# Designing a minibinder against a RelE/ParE-family toxin: an interface review

## The target surface and the starting contacts

The target was a RelE/ParE-family toxin from a type II toxin-antitoxin system of Bacillota, and the binder was an 83-residue minibinder. Every structure and outcome described here was computed, not measured: the effects are likely, but they remain unverified predictions of a structural model.

Target sequence: MEYEKYKVIISEKAKNMLASNIAFIAKVSADAATKQKKAVIDGIRSLEQMPKRYPFFNEEYIPPNKYRKMFIKKWYLILYQIQEDVVYVDYILDYRKDYQWLDK

Starting binder sequence: SELERERRRLLKNFLPGFQEVVKEKLQEAKGDPRLAKKYNEDYFEDLFDDLFEMLADALDALKDVRFTRAQRRRIVSEFMAQQ

This is the structural model for those sequences.
């Protein structure tokens, strides 16, 4: 079933992952950190509409069809689940580094 | 100019910040052979490029600043050798 608007909940784990990335940027520029955090949050908020538009993230160690994946710019991989009218964002990953170590 | 002054300030913050990231990851890898294999020069060159591109996307002062592959490799090798 597709809803017109979904509630988006970001897990504490995902919040901590984002906070760690933003903390590095903040050491260089507080303004850049604010802008980057806003871009990620706005991208995640877009899942309030049509969150089923993005494909499943099917990797060897992940139960099939559990997580959907969304990329924000070049750097963030968002892994989320949909249950009823709620989107649960469980992971906010650095796409280039975290994704590469999954390859054998 | 004010833009050039800001650019220099941002670069002076970025390089030591990245150096600390290299140090932290290599320290973490001392107890983990899997991480020791992962955190090689290629990994840190990619990480350098990713982190700098993120900053340049957010900051006009860095938009036209480029590190060549040779410059990135030299900086990474230097920082890794310090550990």
């Amino acid at each position: 079933m597709e809803y017109e608007k979904y509630k988006v909940i970001i897990s504490e784990k995902a919040k901590n992952m984002l906070a760690s990335n933003i903390a590095f940027i903040a050491k260089v520029s507080a303004d850049a950190a604010t802008k980057q955090k806003k871009a990620v949050i706005d991208g995640i908020r877009s899942l309030e509409q049509m969150p089923k538009r993005y494909p499943f993230f099917n990797e060897e160690y992940i139960p099939p069809n559990k997580y959907r994946k969304m990329f924000i710019k070049k750097w963030y991989l968002i892994l989320y689940q949909i249950q009823e009218d709620v989107v649960y964002v469980d992971y906010i990953l650095d796409y280039r580094k975290d994704y590469q170590w999954l390859d054998k | 100019s004010e833009l050039e002054r800001e650019r220099r300030r941002l670069l002076k913050n970025f390089l030591p910040g990245f150096q600390e990231v290299v140090k932290e990851k290599l320290q973490e890898a001392k107890g983990d052979p899997r991480l020791a294999k992962k955190y090689n020069e290629d990994y840190f060159e990619d990480l350098f490029d990713d982190l700098f591109e993120m900053l340049a996307d957010a900051l006009d002062a860095l938009k036209d600043v480029r590190f060549t592959r040779a410059q990135r490799r030299r900086i990474v090798s230097e920082f890794m050798a310090q550990q």

The site posed a mixed chemical problem. A helix of the target offered greasy F24, I25, V28 and A32, and a neighboring strand added the broad ring of W75. Around them stood charges of both signs: basic K27, K35, K73, K74 and R96, and acidic D31 and D94. A binder had to cover the greasy strip while matching each charge with its opposite.

The starting binder did this mainly with helix 3. Its L51 and L55 covered the target's helix, M54 lay on W75, and E53 and D57 paired with basic residues. On helix 1, F14 and V21 reached F24. Each mutant below was built on the parent, the best design so far, and replaced it only if predicted to bind better.

## Helix 1 and the two ends of helix 3

The N13R and D57E variant of the binder was predicted to lose affinity. In the parent, N13 on helix 1 hydrogen-bonded to the backbone of the target's V28, while D57 on helix 3 paired with K73 and touched W75. The model could not place either new side chain reliably. Size may have mattered, since both replacements are longer, though D57E kept its negative charge.

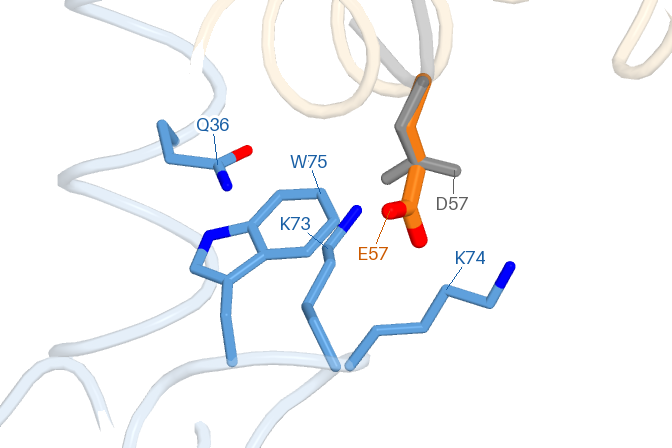
Close-up of D57E, with the old side chain gray, the new one orange, and the target's Q36, K73, K74 and W75 blue. Only one of the repeated predictions is pictured each time, with dashes for its possible hydrogen bonds; the text counts only contacts that most of the models share.

With the parent as the baseline, L47K and L55F together lowered predicted affinity sharply. L47, on helix 3, had rested against the target's K97, and L55 against I25 and V28. The new contacts could not be read with confidence. A likely contributor was charge, because L47K set a lysine where the parent had a greasy contact with another lysine.

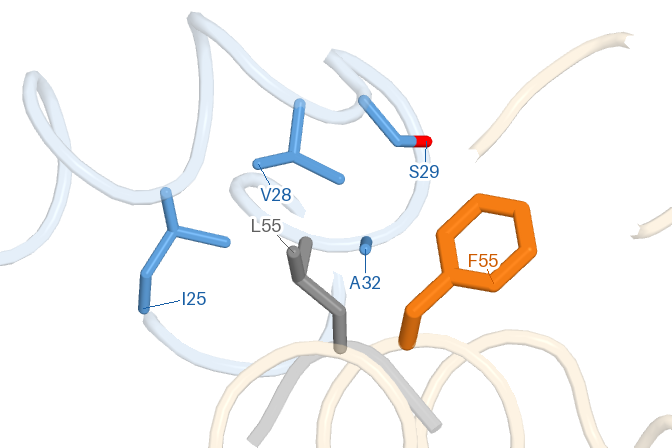
Close-up of L55F beside the target's I25, V28, S29 and A32.

## The middle of helix 3, over F24 and W75

For the binder in complex with the target, the L51Y and M54L variant was predicted to be an affinity-reducing change. Y51 still covered the target's F24, as L51 had. L54 kept the methionine's contact with W75 and added I25 and Q36. The contacts therefore do not explain the loss.

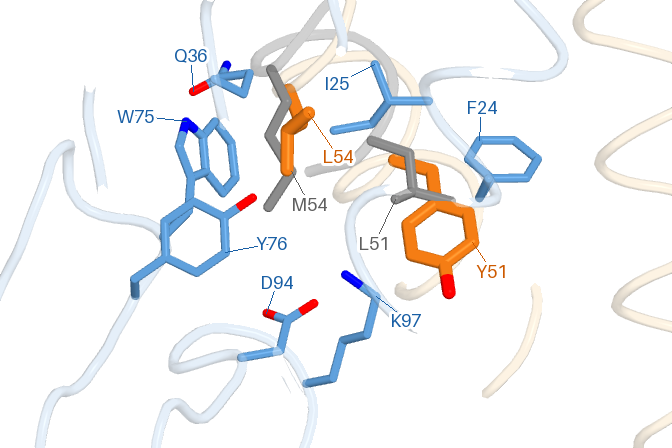
Close-up of L51Y and M54L among the target's F24, I25, Q36, W75, Y76, D94 and K97.

The R7M and M54I variant of the binder was predicted to lose a great deal of affinity. R7, on helix 1, had no lasting contact with the target, whereas M54 lay on W75. Neither replacement settled into a trustworthy position. Isoleucine is greasy like methionine but stiffer, which may have suited the flat ring less well; the pairing with R7M leaves that open.

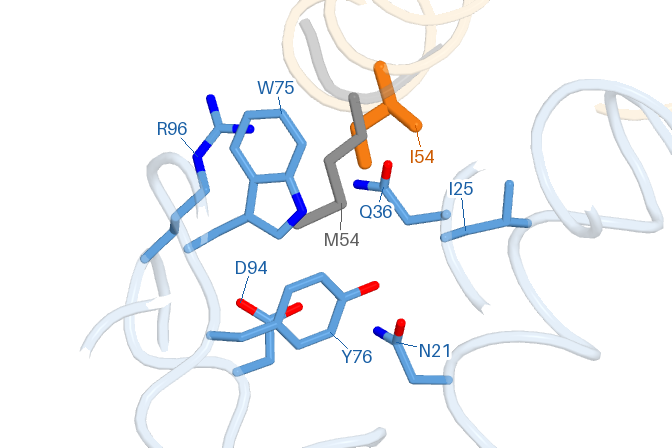
Close-up of M54I near the target's N21, I25, Q36, W75, Y76, D94 and R96.

With the parent as the baseline, L47W and A58L lowered predicted affinity. A58, near the end of helix 3, sat against the target's A32, and its backbone hydrogen-bonded to K35. L47 touched K97. The modelled placement of both new side chains was unreliable, but bulk is a reasonable suspect: each substitution put a larger group into an existing contact.

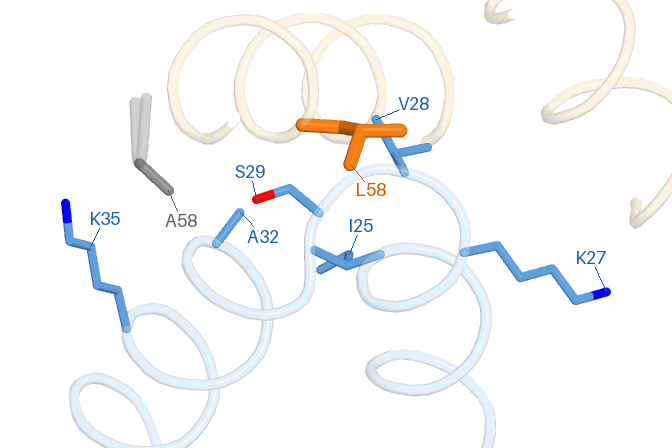
Close-up of A58L, laid onto the earlier design's pose, with the target's I25, K27, V28, S29, A32 and K35.

## Position 54, the loop at 59 and the basic patch

For the binder in complex with the target, the M54R and L59K variant was predicted to be a strongly affinity-enhancing change, and it became the new parent. M54 had touched only W75. R54 covered I25, Q36 and W75, hydrogen-bonded to Q36 and formed a salt bridge with D94. In the loop after helix 3, L59 had touched S29 and A32; K59 instead paired with D31. The binder also shifted: E24 now paired with the target's K27, and K25 covered F24, while N13 lost its contacts with V28 and F14 lost F24. The new pairs of opposite charge probably helped, but the two substitutions came together and cannot be ranked.

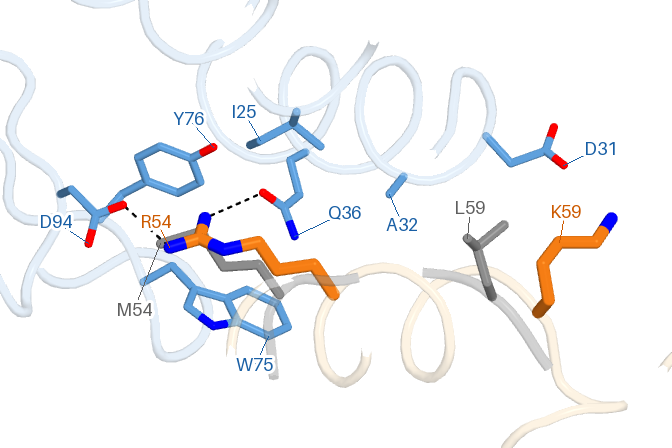
Close-up of M54R and L59K with the target's I25, D31, A32, Q36, W75, Y76 and D94.

The L47F and E53Q variant of the binder was predicted to lose a great deal of affinity. In the new parent, L47 rested on F24, and E53 formed salt bridges with the target's K74 and R96 while touching W75. The mutant's contacts at these positions were too uncertain to interpret. Glutamine is polar but uncharged, so the loss of E53's negative charge beside two basic residues is a plausible cause.

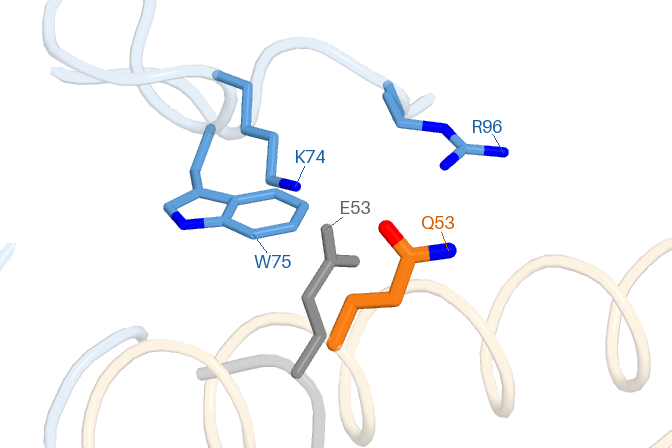
Close-up of E53Q with the target's K74, W75 and R96.

With the parent as the baseline, R54I and K59D lowered predicted affinity sharply. I54 still covered I25, Q36 and W75 but gave up the hydrogen bond to Q36 and the salt bridge with D94. D59 made no lasting contact. Nearby, D57 lost its salt bridge and backbone hydrogen bond to the target's K35, though the backbone of A58 gained one. Charge offers a simple reading: one substitution removed a positive group near D94, and the other put a negative one near D31.

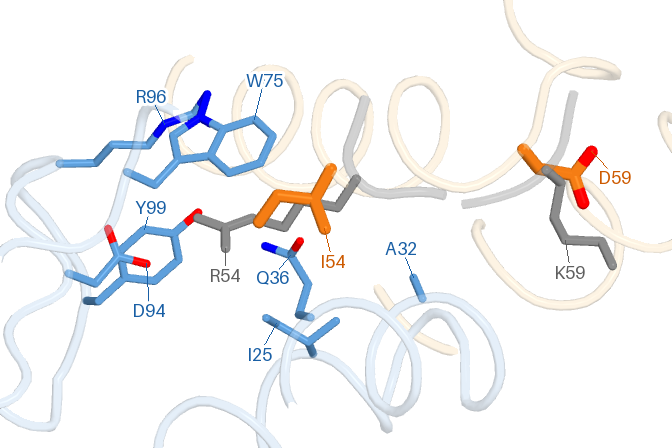
Close-up of R54I and K59D with the target's I25, A32, Q36, W75, D94, R96 and Y99.

For the binder in complex with the target, the L10R and R54L variant was predicted to be a strongly affinity-reducing change. L54 kept the contacts with I25, Q36 and W75, but the links to Q36 and D94 vanished. On helix 1, L10 had made no steady contact, and R10 only brushed D31. E53 also lost its packing against K74 and W75. The missing charge at 54 may again have contributed.

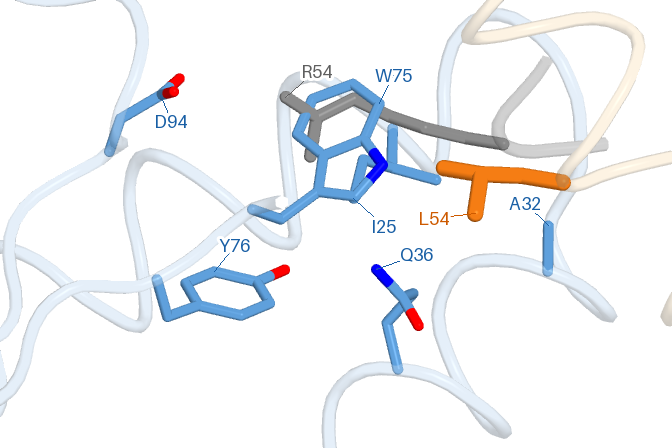
Close-up of R54L with the target's I25, A32, Q36, W75, Y76 and D94.

## Leucines and acids facing F24, V28 and K74

The L51A and E53Q variant of the binder was predicted to lose a great deal of affinity. L51 had covered F24 and V28, and E53 had paired with K74 and R96. The model gave no dependable view of either replacement. Both changes removed something useful in principle, greasy bulk at 51 and charge at 53, so their shares cannot be separated.

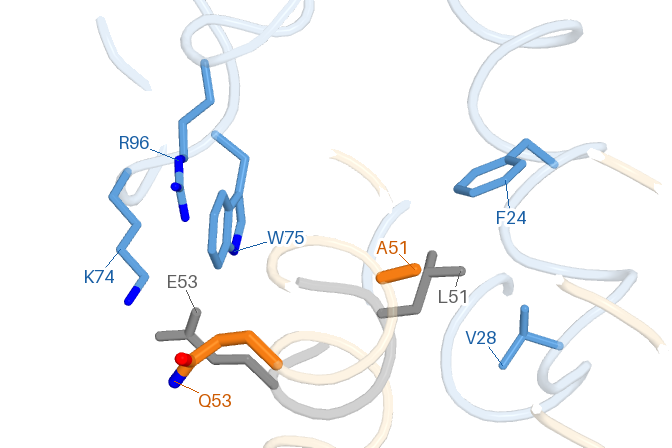
Close-up of L51A and E53Q with the target's F24, V28, K74, W75 and R96.

With the parent as the baseline, F14Y and E53I lowered predicted affinity sharply. Y14, on helix 1, kept the contact with V28 and added S29. I53 kept W75 but lost the packing against K74 and both salt bridges, to K74 and R96. D49 picked up a salt bridge with R96, evidently not enough to compensate. The likeliest weak point was the uncharged side chain at 53, although F14Y was not tested alone.

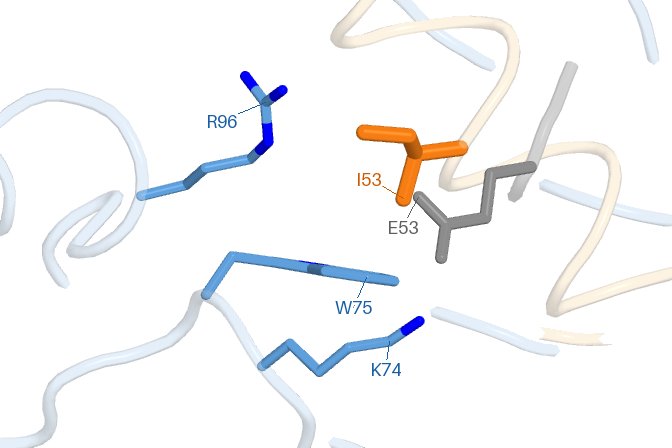
Close-up of E53I with the target's K74, W75 and R96.

For the binder in complex with the target, the L47F and L51A variant was predicted to be a strongly affinity-reducing change. F47 and A51 both still touched F24 and V28, and D46 and D49 gained salt bridges with R96. On helix 1, however, V21 and K25 lost contact with F24. The gains and losses point in different directions, so the contact pattern does not account for the size of the drop.

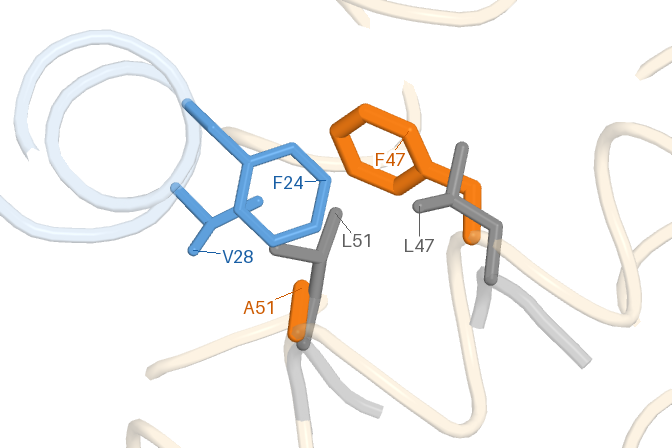
Close-up of L47F and L51A with the target's F24 and V28.

The N13S and R54S variant of the binder was predicted to lose a great deal of affinity. N13 had only grazed V28, and S13 grazed K27 and V28. S54 kept I25 alone, losing Q36, W75 and the salt bridge with D94. The pose shifted, and L51 lost V28. Serine is short and uncharged, so it could replace neither the reach nor the charge of arginine.

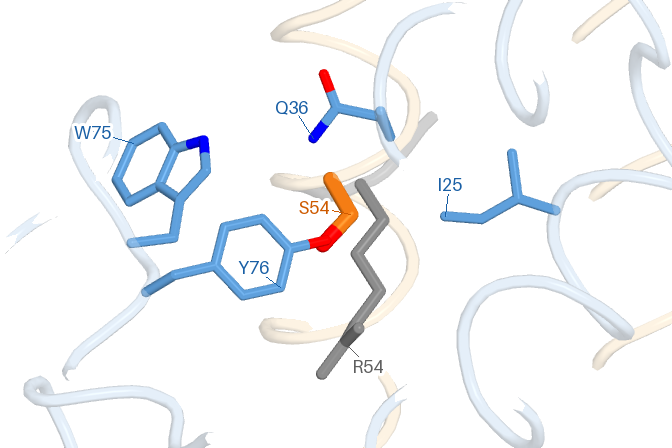
Close-up of R54S, with the old binder laid onto the new pose, beside the target's I25, Q36, W75 and Y76.

## Helix 1 against F24 and the far end of helix 3

With the parent as the baseline, V21I and L55A raised predicted affinity, and both substitutions were carried forward. I21 kept the contacts of V21 with F24 and K27. A55 only skimmed S29 and A32, where L55 had rested on S29, and A58 lost its contact with K35. The contact list shows no clear gain, so the source of the improvement remains unknown, as does the share of each substitution.

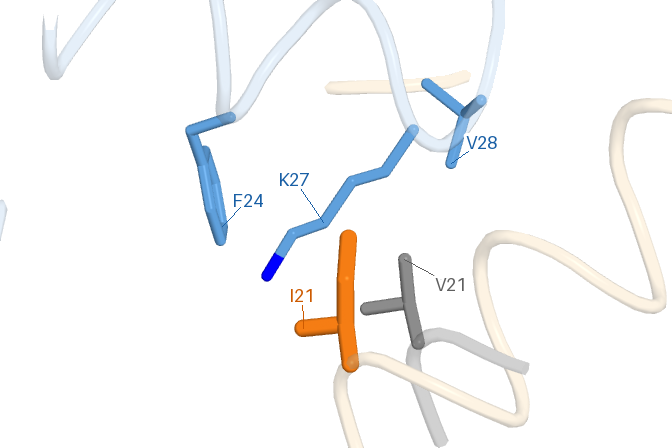
Close-up of V21I with the target's F24, K27 and V28.

For the binder in complex with the target, the D50P and R54A variant was predicted to be a strongly affinity-reducing change. D50 had made light contact with W75, R96 and Y99, while R54 had bonded to Q36, Y99 and D94. The mutant's interface could not be read with confidence. Proline commonly disrupts helices, a plausible problem within helix 3, but R54A also removed a charge.

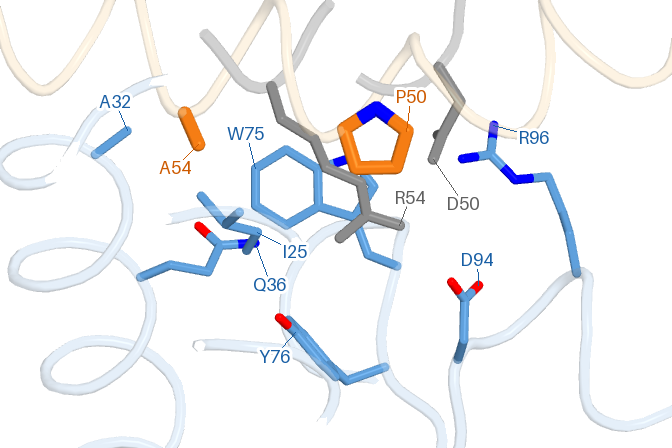
Close-up of D50P and R54A with the target's I25, A32, Q36, W75, Y76, D94 and R96.

The K25I and D57N variant of the binder was predicted to lose affinity. The binder's I25 made no steady contact, where K25 had covered F24. N57 kept W75 but lost the salt bridge with K73, and K59 no longer packed against D31. Losing the negative charge at 57 is a reasonable partial explanation.

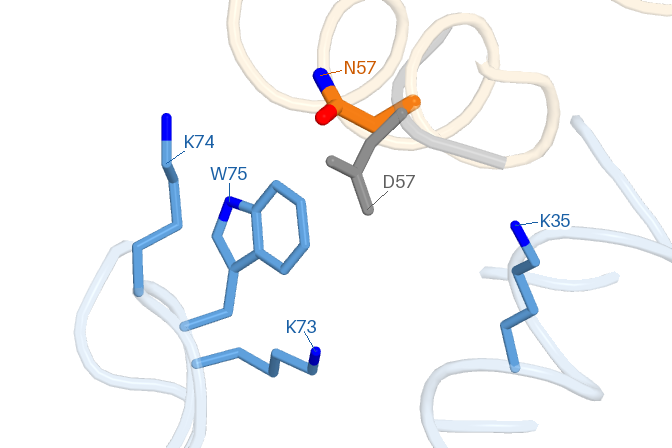
Close-up of D57N with the target's K35, K73, K74 and W75.

The best design overall therefore carried M54R, L59K, V21I and L55A, and was predicted to bind far better than the starting binder.

Final binder sequence: SELERERRRLLKNFLPGFQEIVKEKLQEAKGDPRLAKKYNEDYFEDLFDDLFERAADAKDALKDVRFTRAQRRRIVSEFMAQQ

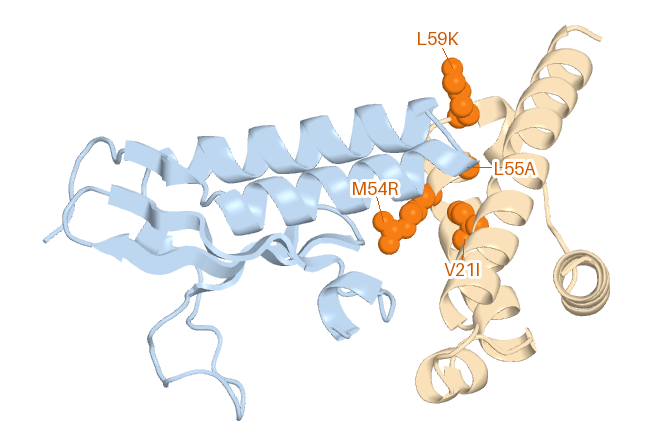
The whole final complex, with the target pale blue, the binder pale orange, and the side chains that differ from the start shown as orange spheres.

## What this target wants from a binder

The predictions favor a binder whose helix 3 carries most of the interface, with charges matched to the target's. At position 54 they favor arginine, long enough to cover I25, Q36 and W75 and positive for D94. Isoleucine, leucine, serine and alanine all fared far worse there, though always alongside another substitution. Lysine at 59 suits D31; aspartate there is best avoided.

Positions 53 and 57 call for acids facing K74 and K73. Uncharged replacements lost ground at both, and even glutamate at 57 came out worse, again in pairs. At 47 and 51, leucine against F24 remained the best choice tried; neither larger nor smaller side chains helped. Position 58 appears to want a small residue against A32, and alanine was acceptable at 55, where phenylalanine had been part of a much weaker mutant.

On helix 1, isoleucine at 21 and lysine at 25 cover F24, while E24 answers K27. The predictions advise against proline at 50 and against trading a matched charge for grease, even when the greasy side chain keeps its contacts. Since every mutant carried two substitutions, testing them singly would be the most informative next step.